Side-chain changes in an antibody Fv against a putative sugar diacid recognition domain

The site on this putative sugar diacid recognition domain-containing protein from Bacillales mixes acidic, basic and hydrophobic side chains, many of them on loops. A binder must cover the nonpolar surface while supplying partners for the polar groups it takes out of water.

Target sequence: MHITEELAYPIIEKLKTIVHYNINIMNESGVIVASTDSTRINQVHEGALYVLKQKSSLIIFENDLDKYHGSKEGINLPIEFMGEIIGVVGVTGSPWNWISL

Starting Fv: VH: EVQLVESGGGLVQPGGSLRLSCAASGFTFSDRSMNWVRQAPGKGLEWVSYIKKDGSKTYYADSVKGRFTISRDNAKNSLYLQMNSLRAEDTAVYYCARFKPVGILDPGEIDRDYWGQGTLVTVSS VL: DIVMTQSPLSLPVTPGEPASISCRSSQSSSEGGGSIPVDWYLQKPGQSPQLLIYLTVLQFSGVPDRFSGSGSGTDFTLKISRVEAEDVGVYYCMQSFDLYTFGQGTRLEIK

Folding the sequences together gives this model.
């Protein structure tokens, strides 16, 4: 199964009820297919490439090194379907603030 | 085309000072954090110093703290390393480097690391 | 201060055979679900370092498929599935989690 706009927007709508941050949905190629920021569509998120390949989350905390240019503090999580990773969801914002939900 | 060109290396006696410069072109210099990395002859790479894109934060390897000062002039697209109280163990080729960021890219865009060719600093009596 | 320890420091290889270089960090990620970001560089004789692998596992654009990176926790590995003559040089791992630290380097030679 592939992440499409049809699958992505219900995920965004559910997450918007929980958090007040920008949300990106990336497909199995790391390409942003849906976003609360429409200027991001069709761009490649390198953090998503990491999640897809490593099969683990990536949490980005604020730091002074600017290592994660183009990404903000936030979390990237795999989207699983029937035991397979089909995409990545990314939420910008401090992980400490919304992890406590 | 991104270019980083170091200058200001040379021969200096222990206790002396040198100022290295790095001229940057081919990218928006003020959008990128910068680093100095050194390599003593026949030895490995050693990170020396970092400066944030706006100059607001600097960090140093313990081996150079208090003796070296990194700075930048974003209007001149230039990075600097002021080296004081030089020691024999500071003898190295010094590289100006822009490390590859992790980010969000347009289709086909490549964002890579860039290193200069280096400038040799020799600290010898 | 995170120390990166490479093994082996010298690696003679017959062309066509695989090679593996290890790098161990003195610290792991202390919090969250992220791993320490580790990059791999090759410095060919007389040249500046060039990036091979970033974020532990991502092959940089234009790098041959025979190069791959893996790792988790404190243990990181660069593999070359089939060594070629142009692979000669010194390989460095670098952590970018807390400032930057290079490993000591692994000199790969054709025997």
């Amino acid at each position: 199964m592939h992440i499409t706009e049809e699958l992505a927007y219900p995920i965004i709508e559910k997450l918007k009820t929980i958090v007040h941050y920008n949300i990106n949905i990336m497909n199995e190629s790391g390409v942003i297919v849906a976003s609360t920021d429409s200027t991001r569509i069709n761009q490649v998120h390198e953090g998503a490439l990491y999640v897809l390949k490593q099969k683990s989350s990536l949490i980005i905390f604020e730091n002074d090194l600017d290592k994660y240019h183009g990404s903000k503090e936030g979390i990237n999580l795999p989207i699983e379907f029937m035991g397979e990773i089909i995409g990545v969801v990314g939420v910008t914002g401090s992980p400490w603030n919304w992890i406590s939900l | 085309e991104v270019q980083l060109v170091e200058s200001g290396g040379g021969l200096v006696q222990p206790g002396g000072s040198l100022r290295l410069s790095c001229a940057a072109s081919g990218f928006t210099f003020s959008d990128r954090s910068m680093n100095w990395v050194r390599q003593a002859p026949g030895k490995g790479l050693e990170w020396v110093s970092y400066i944030k894109k706006d100059g607001s934060k600097t960090y140093y390897a313990d081996s150079v703290k208090g003796r070296f000062t990194i700075s930048r002039d974003n209007a001149k697209n230039s990075l600097y390393l002021q080296m004081n109280s030089l020691r024999a163990e500071d003898t190295a080729v010094y590289y100006c480097a822009r490390f590859k960021p992790v980010g969000i890219l347009d289709p086909g865009e490549i964002d890579r690391d860039y290193w200069g060719q280096g400038t040799l600093v020799t600290v010898s009596s | 201060d995170i120390v990166m320890t490479q093994s082996p420091l010298s690696l003679p290889v017959t062309p066509g055979e695989p090679a593996s270089i290890s790098c161990r960090s003195s610290q792991s990620s202390s919090e969250g679900g992220g791993s320490i970001p580790v990059d791999w560089y090759l410095q060919k004789p007389g040249q500046s370092p060039q990036l091979l692998i970033y974020l532990t596992v991502l092959q940089f654009s234009g790098v041959p498929d025979r190069f791959s990176g893996s790792g988790s926790g404190t243990d990181f590995t660069l593999k070359i599935s089939r060594v070629e003559a142009e692979d000669v040089g010194v390989y460095y791992c670098m952590q970018s989690f807390d400032l930057y630290t290079f490993g000591q380097g692994t000199r790969l030679e054709i025997k």

All structures and binding effects here are computed and await experimental testing. Binder residues are marked HC (heavy chain) or LC (light chain), and all others belong to the target. Numbering is sequential along each chain. Each mutant is made from, and compared with, the reference: the best design so far, initially the starting Fv.

(1) HC Asp31Tyr/Tyr50Pro/Tyr59Arg replaces an aspartate with no lasting contact and two tyrosines that hydrogen-bond to Asp64, with HC Tyr50 also meeting Leu65. Predicted binding is essentially unchanged, and the reference stays. HC Pro50 and HC Arg59 both rest against Leu65, while HC Tyr31 grazes H69's imidazole-bearing residue. A new contact between HC Lys52 and Asp64 may help offset the lost hydrogen bonds.

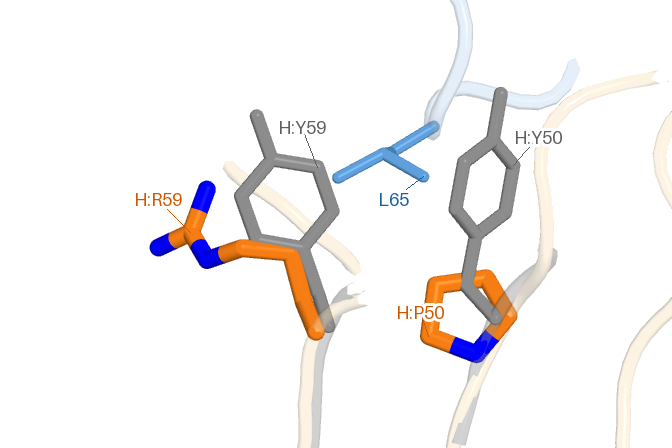
HC Tyr50Pro/Tyr59Arg beside target Leu65, with the old binder overlaid on the new pose, old side chains gray, new ones orange and target residues blue. Here and below, any dashes link polar atoms that lie close in one sampled model; the text counts only contacts that most of the models share.

(2) HC Pro101Arg/Leu105Asp alters CDR-H3, where the proline lies against His69 and the leucine touches Glu46 and forms a backbone hydrogen bond with Val44. The pair is predicted to strengthen binding and becomes the reference. In a shifted pose, HC Arg101 forms a salt bridge with Asp66 and a hydrogen bond to His69, while HC Asp105 pairs with Arg40 and hydrogen-bonds to Asn24 and His45. HC Ile104 trades Ile32 and Arg40 for Ile60 and Tyr68. Matching opposite charges probably helps, although neither change is tested alone.

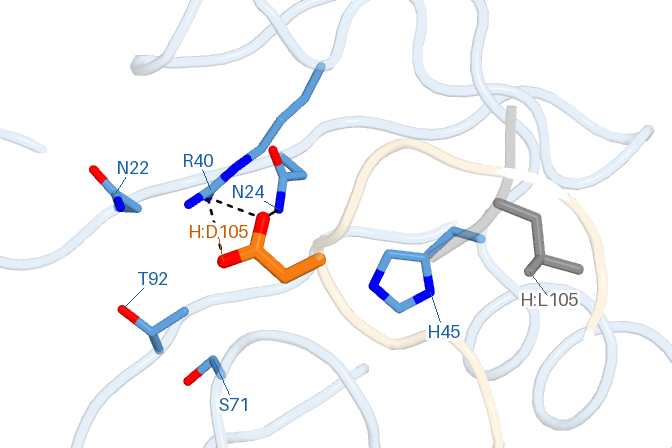
HC Leu105Asp with target Asn24, Arg40, His45 and Thr92, the old binder overlaid on the new pose.

(3) HC Tyr59Asp/Gly108Arg is combined with LC Tyr54Phe. In the reference, HC Tyr59 hydrogen-bonds to Asp64, HC Gly108 brushes Gln43, and LC Tyr54 hydrogen-bonds to Glu46. This mutant is predicted to weaken binding greatly. The complex cannot be modelled reliably, so repulsion from Asp64 and loss of the hydroxyl serving Glu46 are only possible explanations.

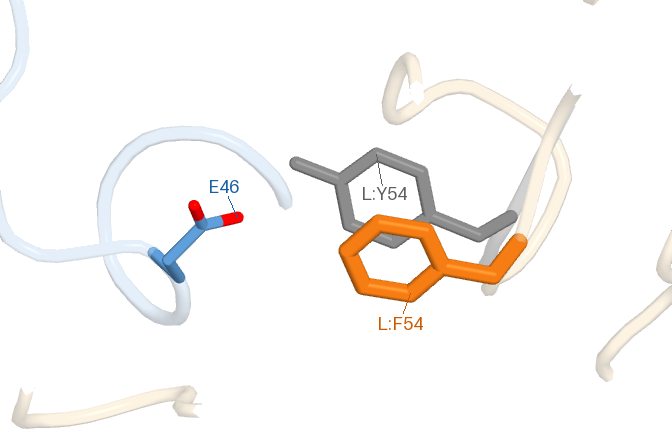
LC Tyr54Phe and target Glu46.

(4) HC Tyr50Val with LC Leu55Asp/Ser96Glu replaces residues contacting, respectively, the Asp64–Asp66 stretch, target Tyr50 and Lys67. A large weakening of binding is predicted. LC Glu96 gains a salt bridge to Lys67, but HC Val50 hardly reaches Leu65, and Asp64 loses HC Lys57 and HC Tyr59. Those losses, and the carboxylate of LC Asp55 against target Tyr50, plausibly outweigh the new ion pair.

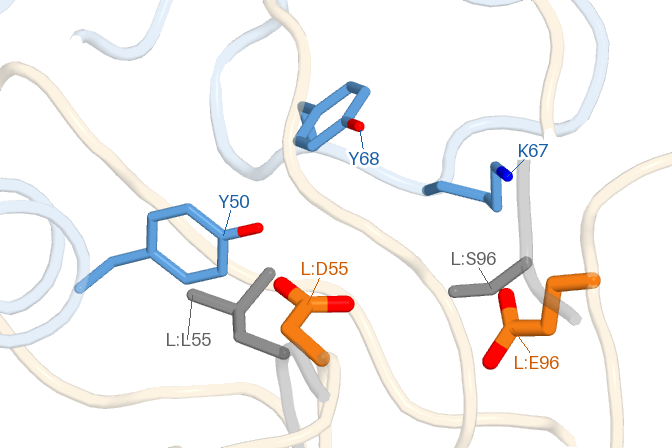
LC Leu55Asp/Ser96Glu with target Tyr50, Lys67 and Tyr68.

(5) HC Ser33Pro/Lys57Met changes a serine lightly touching Asp66 and a lysine salt-bridged to Asp64. Together they are predicted to weaken binding. Both new residues make only marginal contact, the pose moves, and HC Arg101 no longer lies against Asp66 and Lys67. Neutral methionine cannot replace the ion pair, though proline's backbone restraint may also contribute.

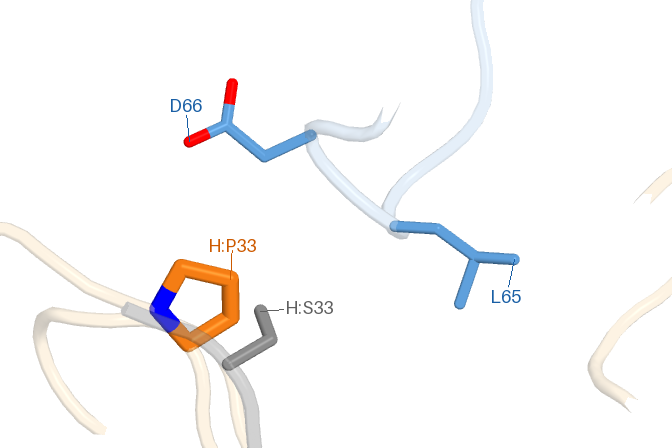
HC Ser33Pro near target Leu65 and Asp66.

(6) HC Ile104Val accompanies LC Val57Leu. The isoleucine sits against His45, Ile60 and Tyr68 and bonds to the His69 backbone; LC Val57 touches target Tyr50 and Lys53. The mutant is predicted to weaken binding. LC Leu57 additionally reaches Gln54, but HC Val104 only skims the target, and HC Asp105 loses Asn24, Arg40 and Thr92. Loosening of CDR-H3 seems responsible, but cannot be assigned to either change alone.

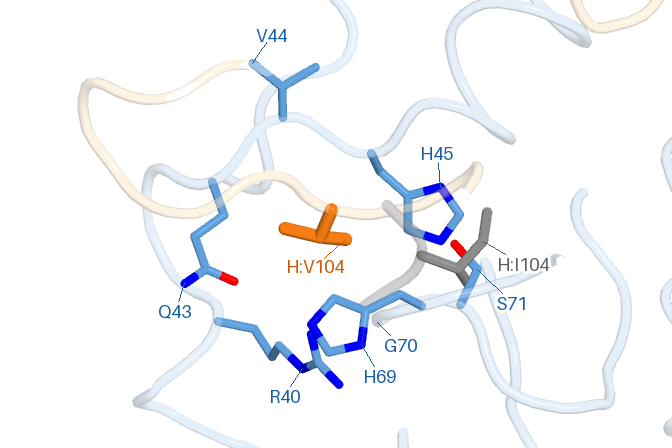
HC Ile104Val with target residues including Arg40, His45 and His69, the old binder overlaid on the new pose.

(7) HC Tyr50Phe/Gly103Pro replaces a tyrosine bonded to the backbones of Asp64 and Asp66 and a glycine whose backbone bonds to Glu46. The changes are predicted to leave binding about level and are not kept. HC Phe50 still covers Asp64 and Leu65, whereas HC Pro103, lacking an amide hydrogen, makes no bond to Glu46. New contacts, including a backbone hydrogen bond from HC Lys100 to Lys67, may compensate.

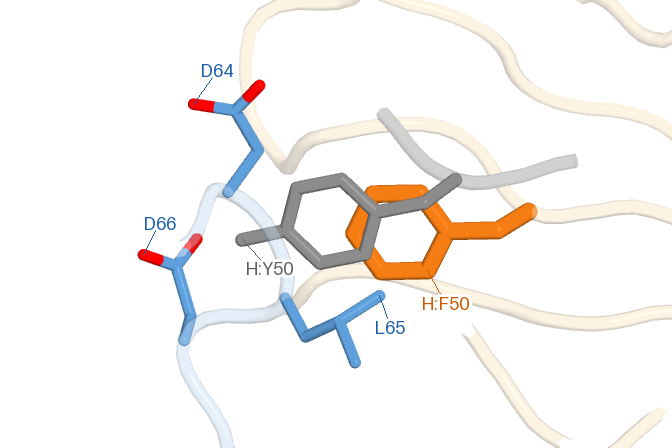
HC Tyr50Phe with target Asp64, Leu65 and Asp66.

(8) LC Tyr54Arg/Leu55Phe changes neighbours that hydrogen-bond to Glu46 and lean on target Tyr50, respectively. Binding is predicted to weaken sharply. Arginine could in principle pair with Glu46, but no dependable structure emerges to explain the result.

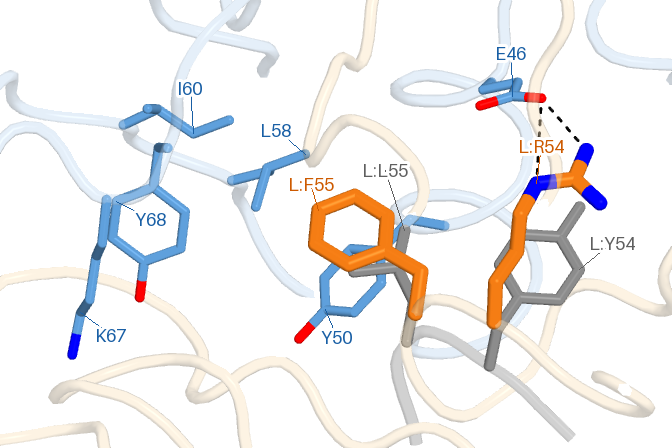
LC Tyr54Arg/Leu55Phe with target residues including Glu46, Tyr50 and Tyr68.

(9) In HC Asp31Glu/Arg101Ile/Ile104Thr, the outgoing aspartate grazes Asp66, the arginine engages Asp66, Lys67 and His69, and the isoleucine contacts His45, Ile60 and Tyr68. The combination is predicted to weaken binding. The Fv shifts, leaving HC Glu31 without a partner, HC Ile101 against Gly70 and HC Thr104 scarcely in contact. Losing the salt bridge, nonpolar packing and nearby backbone hydrogen bonds is the likely cost.

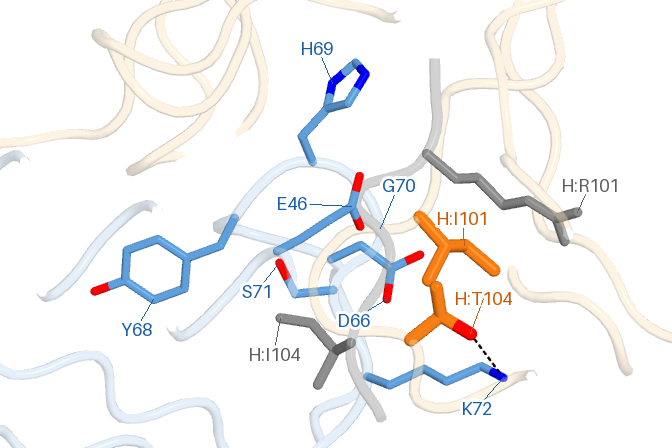
HC Arg101Ile/Ile104Thr with target residues including Asp66, Tyr68, His69 and Gly70.

(10) HC Tyr50Phe/Ile104Lys removes the hydroxyl bonded to Asp64 and Asp66 and the isoleucine lying among His45, Ile60 and Tyr68. It is predicted to weaken binding severely. HC Phe50 keeps its packing, but in the altered pose HC Lys104 merely brushes Glu46 and His69, and HC Asp105 loses Asn24 and Thr92. Because mutant 7 tolerates the phenylalanine, a charge in this largely nonpolar niche is the likelier cause.

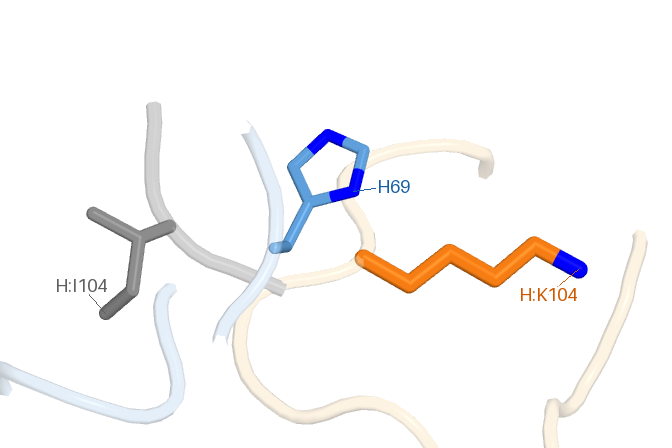
HC Ile104Lys beside target His69, the old binder overlaid on the new pose.

(11) LC Pro37His/Ser96Asp changes two residues touching Lys67, the serine also through a hydrogen bond. This mutant is predicted to strengthen binding and is carried forward as the reference. LC Asp96 forms a salt bridge with Lys67, and LC His37 settles against target Tyr50; either may contribute. The similar bridge in mutant 4 suggests that its other changes caused that decline.

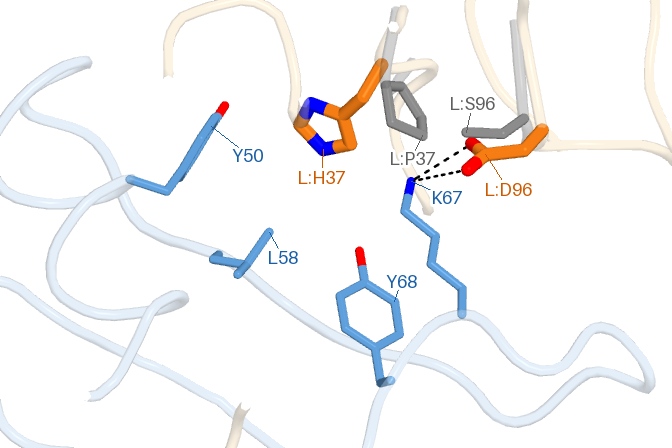
LC Pro37His/Ser96Asp with target Tyr50, Leu58, Lys67 and Tyr68.

(12) HC Tyr59Phe joins LC Gly33Leu/Asp96Trp. The old residues, in order, hydrogen-bond to Asp64, graze Phe61 and pair with Lys67. The changes are predicted to weaken binding. HC Phe59 stays against Asp64, LC Leu33 reaches Phe61 and target Trp96, and LC Trp96 covers Lys67 and Tyr68. The added packing apparently fails to repay the lost hydrogen bond and salt bridge.

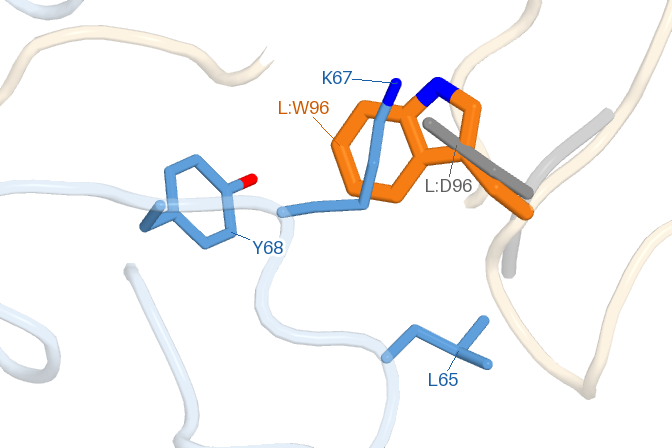
LC Asp96Trp with target Leu65, Lys67 and Tyr68.

(13) HC Tyr50Phe/Ile104Val is combined with LC Gly32Pro. The tyrosine bonds to Asp64 and Asp66, the isoleucine contacts His45, Ile60 and Tyr68, and the glycine just reaches Phe61. Binding is predicted to strengthen, making this the reference. LC Pro32 nestles against target Phe61, Trp96 and Ile99, and HC Phe50 against Asp64 and Leu65. Unlike in mutant 6, HC Val104 retains the isoleucine's contacts. The proline's hydrophobic packing is a plausible source of the gain, but no mutant isolates it.

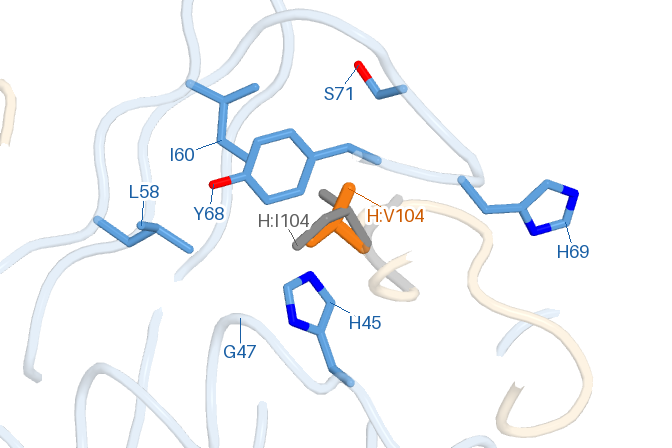
HC Ile104Val with target residues including His45, Ile60, Tyr68 and His69.

(14) HC Phe50Leu with LC Gly34Leu replaces the ring covering Asp64 and Leu65 and a glycine with no persistent contact. The pair is predicted to weaken binding greatly. LC Leu34 finds Ile59, but HC Leu50 loses Leu65 and hardly meets Asp64, while CDR-H3 loses backbone bonds to Glu46 and His69. As with valine in mutant 4, poor contact with Leu65 may matter; the tolerated proline in mutant 1 keeps that contact.

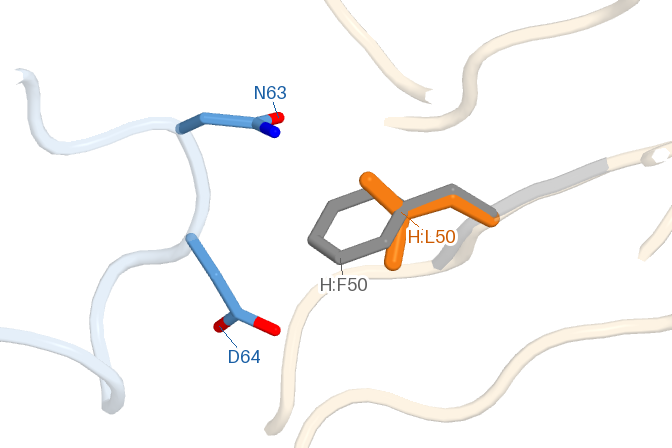
HC Phe50Leu with target Asn63 and Asp64, the old binder overlaid on the new pose.

(15) HC Lys52Phe/Tyr59Phe/Gly103Thr changes a lysine salt-bridged to Asp64, a tyrosine hydrogen-bonded to it, and the glycine bonded to Glu46. Predicted binding weakens drastically. Neither phenylalanine holds a contact, HC Thr103 only grazes Ser71, and HC Phe50 and HC Lys57 also release Asp64. Stripping this carboxylate of polar partners probably contributes, and the threonine may disturb CDR-H3 as well.

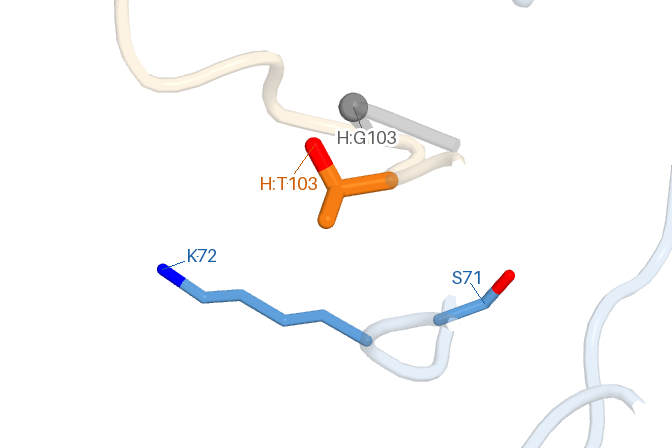
HC Gly103Thr near target Ser71 and Lys72.

The best design is mutant 13, which accumulates HC Tyr50Phe/Pro101Arg/Ile104Val/Leu105Asp and LC Gly32Pro/Pro37His/Ser96Asp. It is predicted to bind far more strongly than the starting Fv, through a confidently modelled interface.

Final Fv: VH: EVQLVESGGGLVQPGGSLRLSCAASGFTFSDRSMNWVRQAPGKGLEWVSFIKKDGSKTYYADSVKGRFTISRDNAKNSLYLQMNSLRAEDTAVYYCARFKRVGVDDPGEIDRDYWGQGTLVTVSS VL: DIVMTQSPLSLPVTPGEPASISCRSSQSSSEPGGSIHVDWYLQKPGQSPQLLIYLTVLQFSGVPDRFSGSGSGTDFTLKISRVEAEDVGVYYCMQDFDLYTFGQGTRLEIK

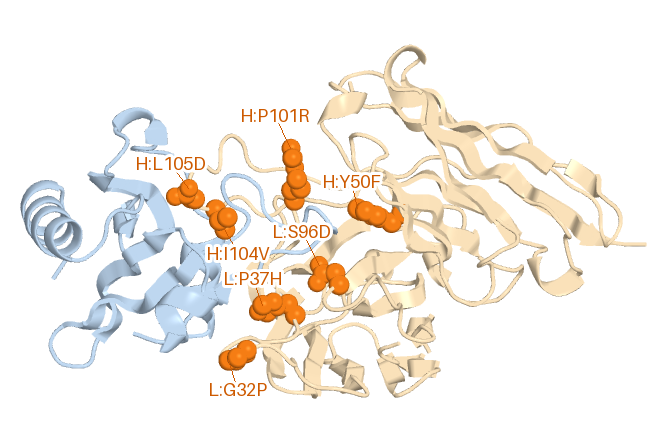
The whole final complex, with the target pale blue, the binder pale orange and side chains that differ from the start as orange spheres.

The predictions favor a binder that complements the target's charges: HC Arg101 for Asp66, HC Asp105 for Arg40 and LC Asp96 for Lys67. Asp64 is served by HC Lys52, HC Lys57 and HC Tyr59, and Glu46 by HC Lys100 and LC Tyr54. CDR-H3 adds backbone bonds to Glu46, Lys67 and His69.

For packing, they favor isoleucine or valine at HC 104, a side chain at HC 50 that reaches Leu65 and needs no hydroxyl, proline at LC 32 for the Phe61 patch, and LC His37 and LC Leu55 against target Tyr50. They disfavor polar or charged side chains at HC 104, disturbing LC 54 and LC 55, and trading salt bridges for hydrophobic bulk. Because every mutant combines changes, these preferences for individual positions remain inferences.